Editing a nanobody against an addiction module antidote protein

The target is an addiction module antidote protein from Alphaproteobacteria.

Target sequence: MTMPLETTRFDILDYLKTPEDRLAYIEAAFEDGDPALITHALGDVARSIGMTAVAKEAGVTREALYKALSEKGDPRLSTLLGVTKALGLQLDVKPIGPGSLGA

Starting nanobody, numbered sequentially along its chain: QLQLVESGGGLVQAGGSMRLSCAASGTKRLIMMGWHRQAPGKQRELVAKIMIGPTEYDDSVKGRFTISRDNTKNTVYLQMNSLKVEDTAVYYCAAFLFRSSAPYYWGQGTQVTVSS

In silico complex, binder last:
């Protein structure tokens, strides 16, 4: 039986101040693949830049962006693409290996 | 459950070197690891971090300390060269997980003592 680890408050935004840190964080979320994690990570990065600015560039209201990028958000593809573009990112597709669907 | 196990601390003379290790286990969503230190009478301060973006170091250790990671294991290392008495502290391994309601996890700490 092990003791629980000590914890303290942590604000991820203190570590998302450069474009390189933001990219690495988003990449890790997409690598995991859980939609809730992806929307959460995009939300963290959007808050690090400024929700109003990201919402404007993505073509949505600030309120809609908050909801879309929450853990329970389910953004439309257009919203997701608008957000990634506002963050200076372009989605790219790569094969993950010999597929279950075959070629 | 996340577990963090530090090793490598001890006594060393000023000018010497020491390597700390931290092994993390029991998690799938580890996204950042780092080393912090707490000198007597001071708050914990970040020494180095790795895994999110560029590796970062506190200014007081740049050029002397190197953080690295073994990609095949969730293990990070802190190589400490040109040690000074001011580096004397308890060194804590720390980890951040995605979507954690408990935001930053700490190891038990390992004492590093630099004698002149």
């Amino acid at each position: 039986m092990t003791m629980p680890l000590e914890t303290t408050r942590f604000d991820i935004l203190d570590y998302l101040k450069t474009p390189e840190d933001r990219l690495a964080y988003i990449e890790a979320a997409f690598e995991d693949g859980d939609p809730a994690l992806i929307t959460h990570a995009l939300g963290d990065v959007a808050r690090s830049i400024g929700m109003t600015a990201v919402a404007k560039e993505a073509g949505v209201t600030r309120e809609a962006l908050y909801k879309a990028l929450s853990e329970k958000g389910d953004p439309r593809l257009s919203t997701l693409l608008g957000v990634t573009k506002a963050l200076g990112l372009q989605l790219d597709v790569k094969p993950i290996g010999p597929g279950s669907l075959g070629a | 459950q996340l577990q963090l196990v530090e090793s490598g601390g001890g006594l060393v003379q000023a000018g010497g070197s020491m390597r700390l290790s931290c092994a993390a286990s029991g998690t799938k969503r580890l996204i950042m690891m780092g080393w912090h230190r707490q000198a007597p009478g001071k708050q914990r301060e970040l020494v180095a971090k790795i895994m999110i973006g560029p590796t970062e170091y506190d200014d007081s250790v740049k050029g002397r300390f190197t953080i690295s990671r073994d990609n095949t294991k969730n293990t990070v290392y802190l190589q400490m060269n040109s040690l000074k008495v001011e580096d004397t502290a308890v060194y804590y391994c720390a980890a951040f997980l995605f979507r954690s309601s408990a935001p930053y996890y700490w190891g038990q700490g390992t004492q590093v003592t630099v004698s002149s």

All structures and binding outcomes here are computed predictions, and none comes from an experiment.

Round 1. Do Y104→N and Y105→W, in the binder's CDR3, affect binding? Prediction: they seem to, and binding weakens. Neither the starting design nor the variant settles reliably on the target, so contacts cannot explain the loss. The starting design remains the template, the best design so far.

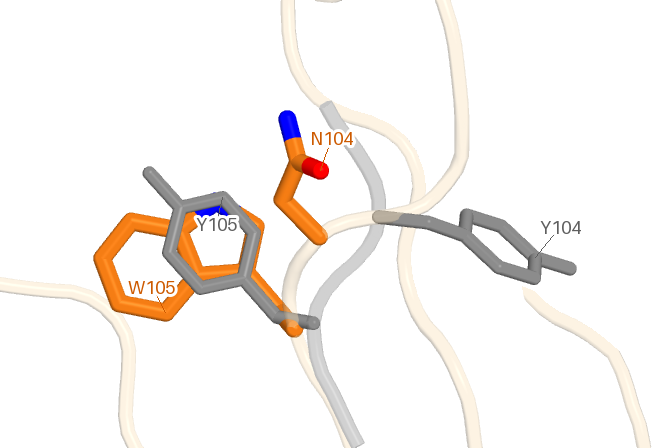
Y104→N and Y105→W overlaid, with old side chains gray and new ones orange; target residues, otherwise blue, are too distant to draw. Dashes in these pictures mark polar contacts in a single prediction; some don't hold up in repeat predictions, and the text doesn't count them.

Round 2. Would you keep or drop R29→K in CDR1 with F96→W and F98→Y in CDR3? Prediction: drop them, as binding suffers. The edits preserve a positive charge and enlarge two aromatic side chains, but the binder's placement is still too uncertain to suggest a cause.

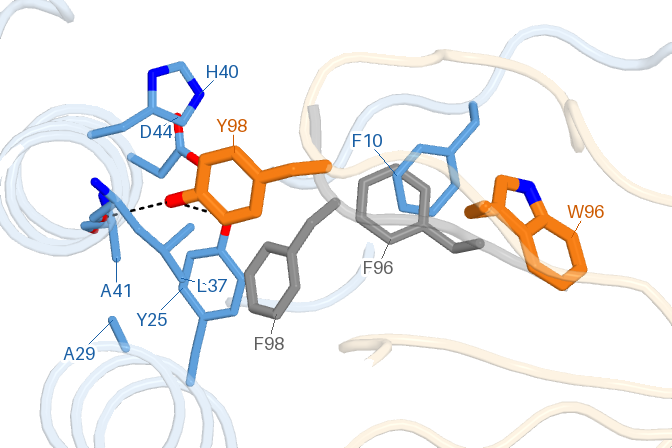
F98→Y and F96→W, with target residues including F10, Y25 and L37.

Round 3. True or false: M51→L in CDR2, with F96→I and A102→D in CDR3, changes binding very little? Prediction: false, binding improves. The binder now takes a defined position, with I96 against target F10 and Y15. Its L51 only grazes target A24, as D102 does target F10. A compact, branched side chain may fit those two rings better than phenylalanine, though no edit is isolated. All three enter the template.

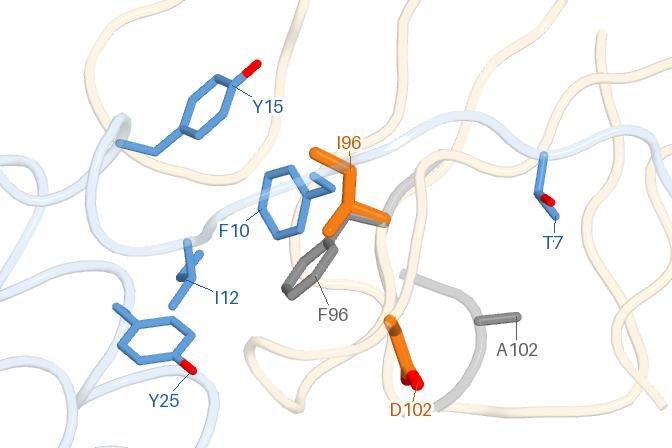
F96→I and A102→D, with target T7, F10, I12, Y15 and Y25.

Round 4. Are L51→W, I96→L and Y104→F expected to enhance or reduce affinity? Prediction: neither. Binder positions 96 and 104 both lose target Y15 but hold target F10, and 104 keeps its backbone hydrogen bond to target T8. Despite its bulk, the tryptophan merely brushes target A24, as leucine does. The template stands.

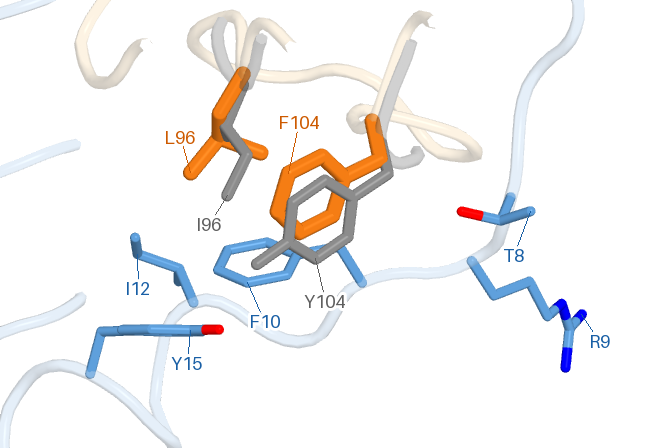
Y104→F and I96→L, with target T8, R9, F10, I12 and Y15.

Round 5. Does I31→L in CDR1, together with D102→S and Y104→I, affect binding? Prediction: it seems to, and binding weakens. In the template, I31 rests on target Y25, while Y104 meets target T8, F10 and Y15. The variant cannot be placed reliably, so it is set aside with the cause unresolved.

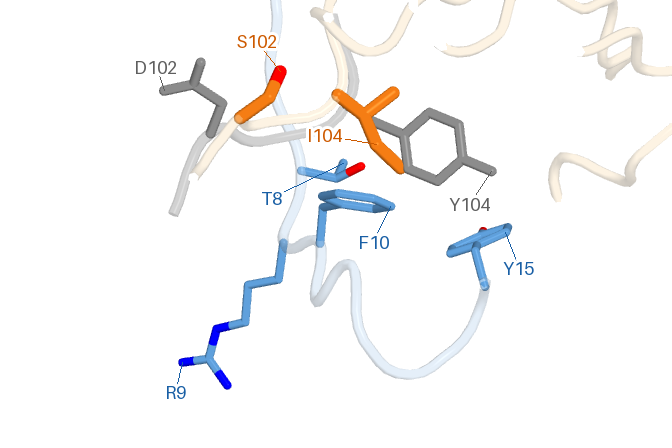
Y104→I and D102→S overlaid, with target T8, R9, F10 and Y15.

Round 6. Would you keep or drop Y104→I alone? Prediction: keep it, as binding improves. Isoleucine retains the backbone bond to target T8 and the packing on F10, while giving up Y15. No new contact explains the gain, but the ring appears dispensable. I104 joins the template, and suspicion for round 5 shifts to the other edits or their combination.

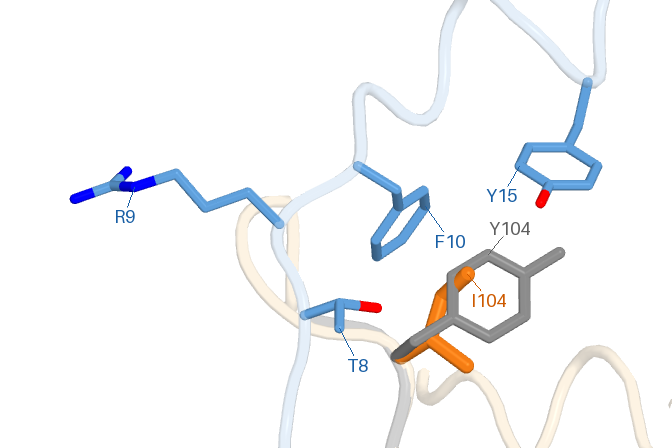
Y104→I, with target T8, R9, F10 and Y15.

Round 7. True or false: F98→Y, I104→V and Y105→F hardly change binding? Prediction: false, binding deteriorates sharply. The template's F98 lies against target Y25, A28, A29 and L37, its I104 against F10, and its Y105 against L5 and T7. The variant has no dependable placement. A hydroxyl may be unwelcome on the nonpolar patch around binder 98, but any of the edits could contribute.

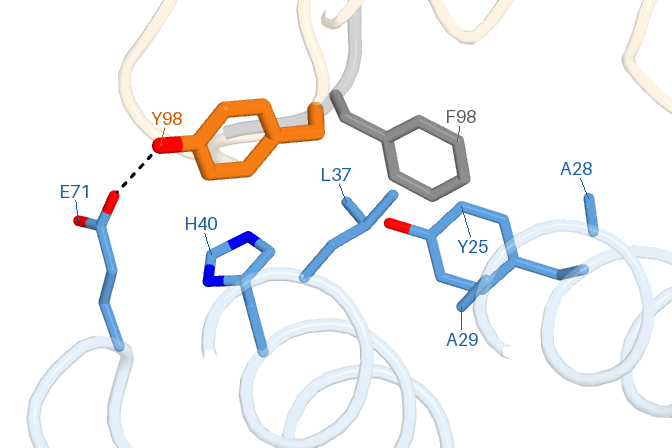
F98→Y, with target residues including Y25, A28, A29 and L37.

Round 8. Is P54→D in CDR2, with F98→L and I104→V, expected to enhance or reduce affinity? Prediction: reduce it. Binder 98 and 104 keep their partners, and target Y15 trades binder I96 for L51. Where proline leans on target E20, aspartate puts a negative charge near target D21, making repulsion a plausible cause.

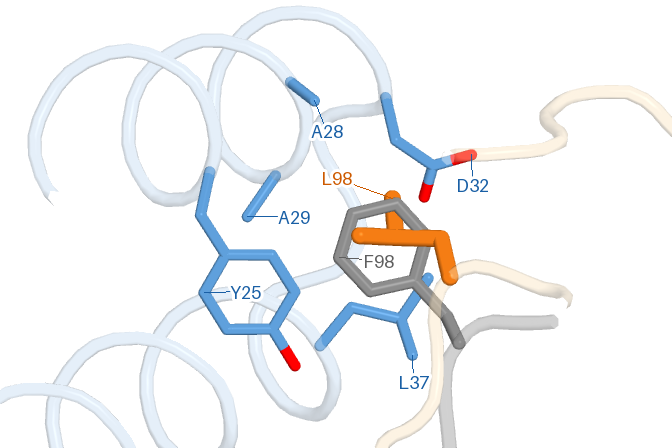
F98→L, with target Y25, A28, A29, D32 and L37.

Round 9. Do R29→H, F98→S and P103→N affect binding? Prediction: they seem to, and binding weakens. Binder 29 exchanges salt bridges to target D32 and D34 for a hydrogen bond and packing with D34. Binder 98 leaves its nonpolar patch, making only a backbone hydrogen bond to target H40, while 103 stays on target T7. Lost charge pairing and lost packing may both matter.

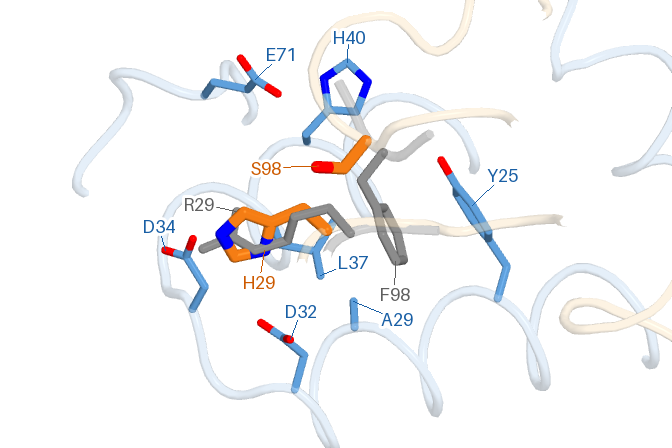
F98→S and R29→H, with target residues including D32, D34, L37 and H40.

Round 10. Would you keep or drop F98→L alone? Prediction: either way, as binding barely shifts. Leucine covers phenylalanine's patch and adds target D32, while binder R29 switches from target D32 and D34 to E31. The ring seems optional, which points to P54→D or I104→V in round 8. The template keeps F98.

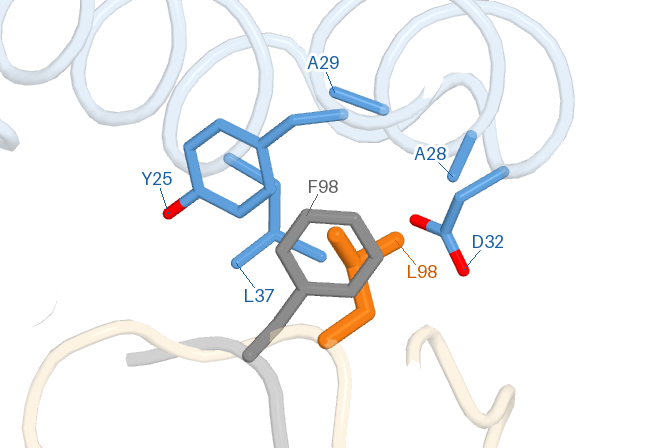
F98→L, with target Y25, A28, A29, D32 and L37.

Round 11. True or false: P54→N, I96→D and D102→Y make little difference? Prediction: false, binding deteriorates greatly, and the binder's position becomes uncertain. The template's P54 touches target E20, its I96 sits against F10 and Y15, and its D102 now forms a salt bridge with target R9. Putting a charge against those rings while removing that bridge is probably costly, though the effects cannot be separated.

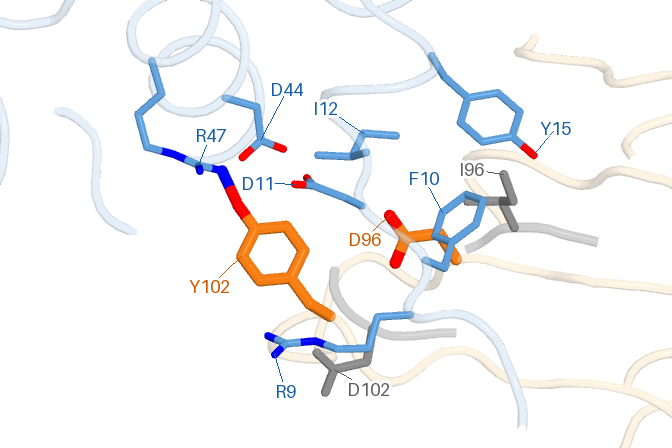
I96→D and D102→Y, with target residues including R9, F10 and Y15.

Round 12. Are G53→M in CDR2 and F98→Y expected to enhance or reduce affinity? Prediction: reduce it. Glycine only skims target E20, D21 and A24, whereas methionine reaches target Y15, which binder I96 loses. Tyrosine hydrogen-bonds to the backbone of target Y25 but leaves A28 and A29. The new contacts apparently fail to repay the disturbed packing, and the template is unchanged.

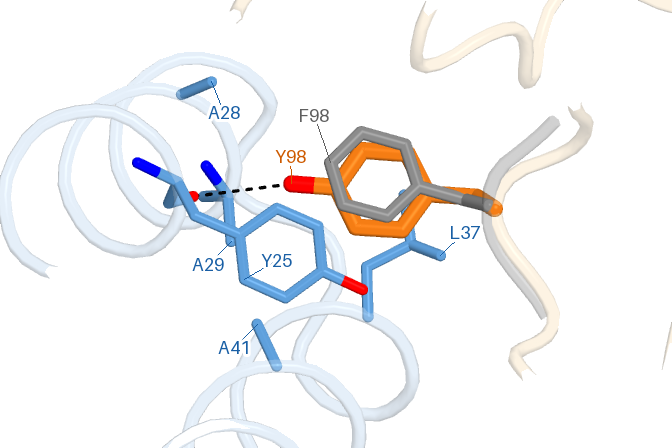
F98→Y, with target Y25, A28, A29, L37 and A41.

Round 13. Do I31→L and S100→I affect binding? Prediction: they seem to, and binding improves. Serine in CDR3 has no lasting partner, whereas isoleucine lies against target L37, H40 and E71. Binder 31 stays on target Y25, and binder R29 moves from target D32 and D34 to E31. The added nonpolar surface is a likely explanation, although it is not tested alone. Both edits enter the template.

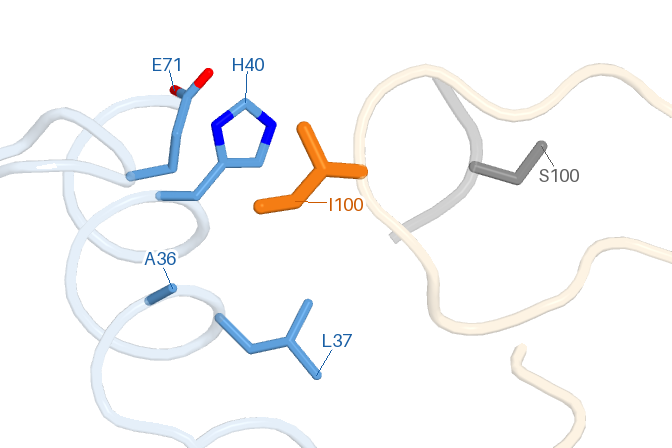
S100→I overlaid, with target A36, L37, H40 and E71.

Round 14. Would you keep or drop R29→H, I100→T and Y105→R? Prediction: drop them, as binding suffers badly. The edits replace the arginine paired with target E31, shrink the side chain on target L37, and put a charge where tyrosine covers target L5 and T7. Each could hurt, but the variant yields no trustworthy complex to inspect.

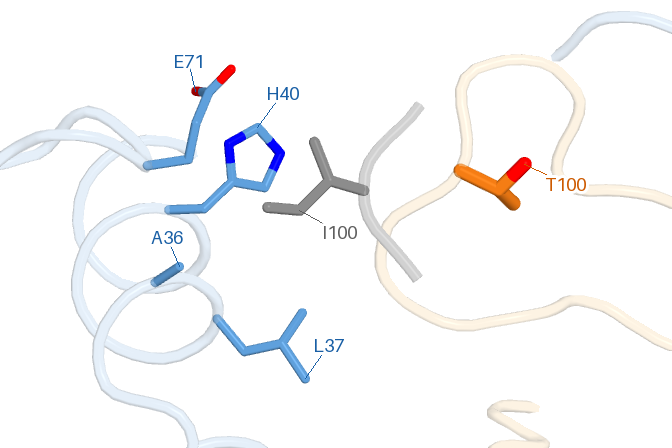
I100→T overlaid, with target A36, L37, H40 and E71.

Round 15. True or false: R29→K, I52→V and F98→L change binding very little? Prediction: false, binding improves. Lysine pairs with target D32 instead of E31, and valine in CDR2 keeps target A28 and A24. Leucine holds target A28 and trades Y25 and A29 for L37, while binder I100 gains target A36. Since F98→L alone is neutral in round 10, the gain may depend on its companions or the changed template. All three are carried forward.

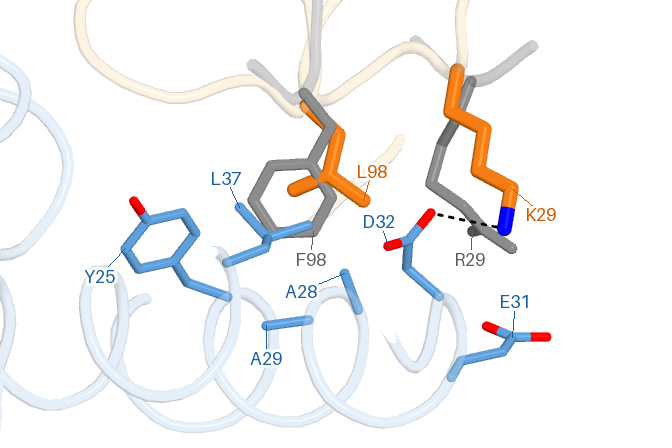
F98→L and R29→K, with target residues including A28, E31, D32 and L37.

Round 16. Is P54→V expected to enhance or reduce affinity? Prediction: enhance it. Proline touches target E20 and D21, and valine only E20. Elsewhere, binder L51 and framework H36 now press on target Y15, with H36 also forming a hydrogen bond to it. Removing proline's constraint may let the binder settle more closely around that tyrosine. V54 joins the template.

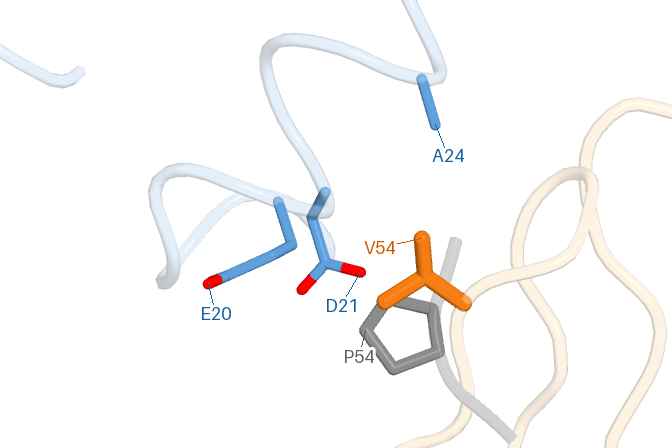
P54→V, with target E20, D21 and A24.

The best design carries R29→K, I31→L, M51→L, I52→V, P54→V, F96→I, F98→L, S100→I, A102→D and Y104→I, and is predicted to bind far better than the start.

Its sequence: QLQLVESGGGLVQAGGSMRLSCAASGTKKLLMMGWHRQAPGKQRELVAKILVGVTEYDDSVKGRFTISRDNTKNTVYLQMNSLKVEDTAVYYCAAILLRISDPIYWGQGTQVTVSS

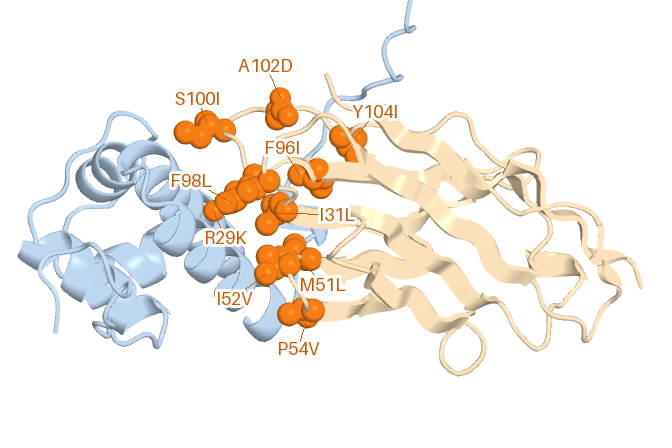
The whole final complex, target pale blue and binder pale orange, with side chains that differ from the start as orange spheres.

What does this target want from a binder? The predictions favor branched, nonpolar side chains in CDR3: I96 on target F10 and Y15, L98 on A28 and L37, I100 on A36, L37 and H40, and I104 on F10. Similar chemistry at binder 31, 51, 52 and 54 covers target Y15, E20, A24 and Y25.

Around this core, the modelled binder uses I104 and W106 to pair backbones with target T8 and E6, and lays Y105 on target L5 and T7. Binder H36 hydrogen-bonds to target Y15, while binder K29, R44 and K49 supply positive partners for target D32, E6 and D21, respectively.

The warnings are less certain, because they come from combined edits. The predictions disfavor aspartate at binder 54 or 96, serine or tyrosine at 98, threonine at 100, histidine at 29, and replacing D102 or Y105.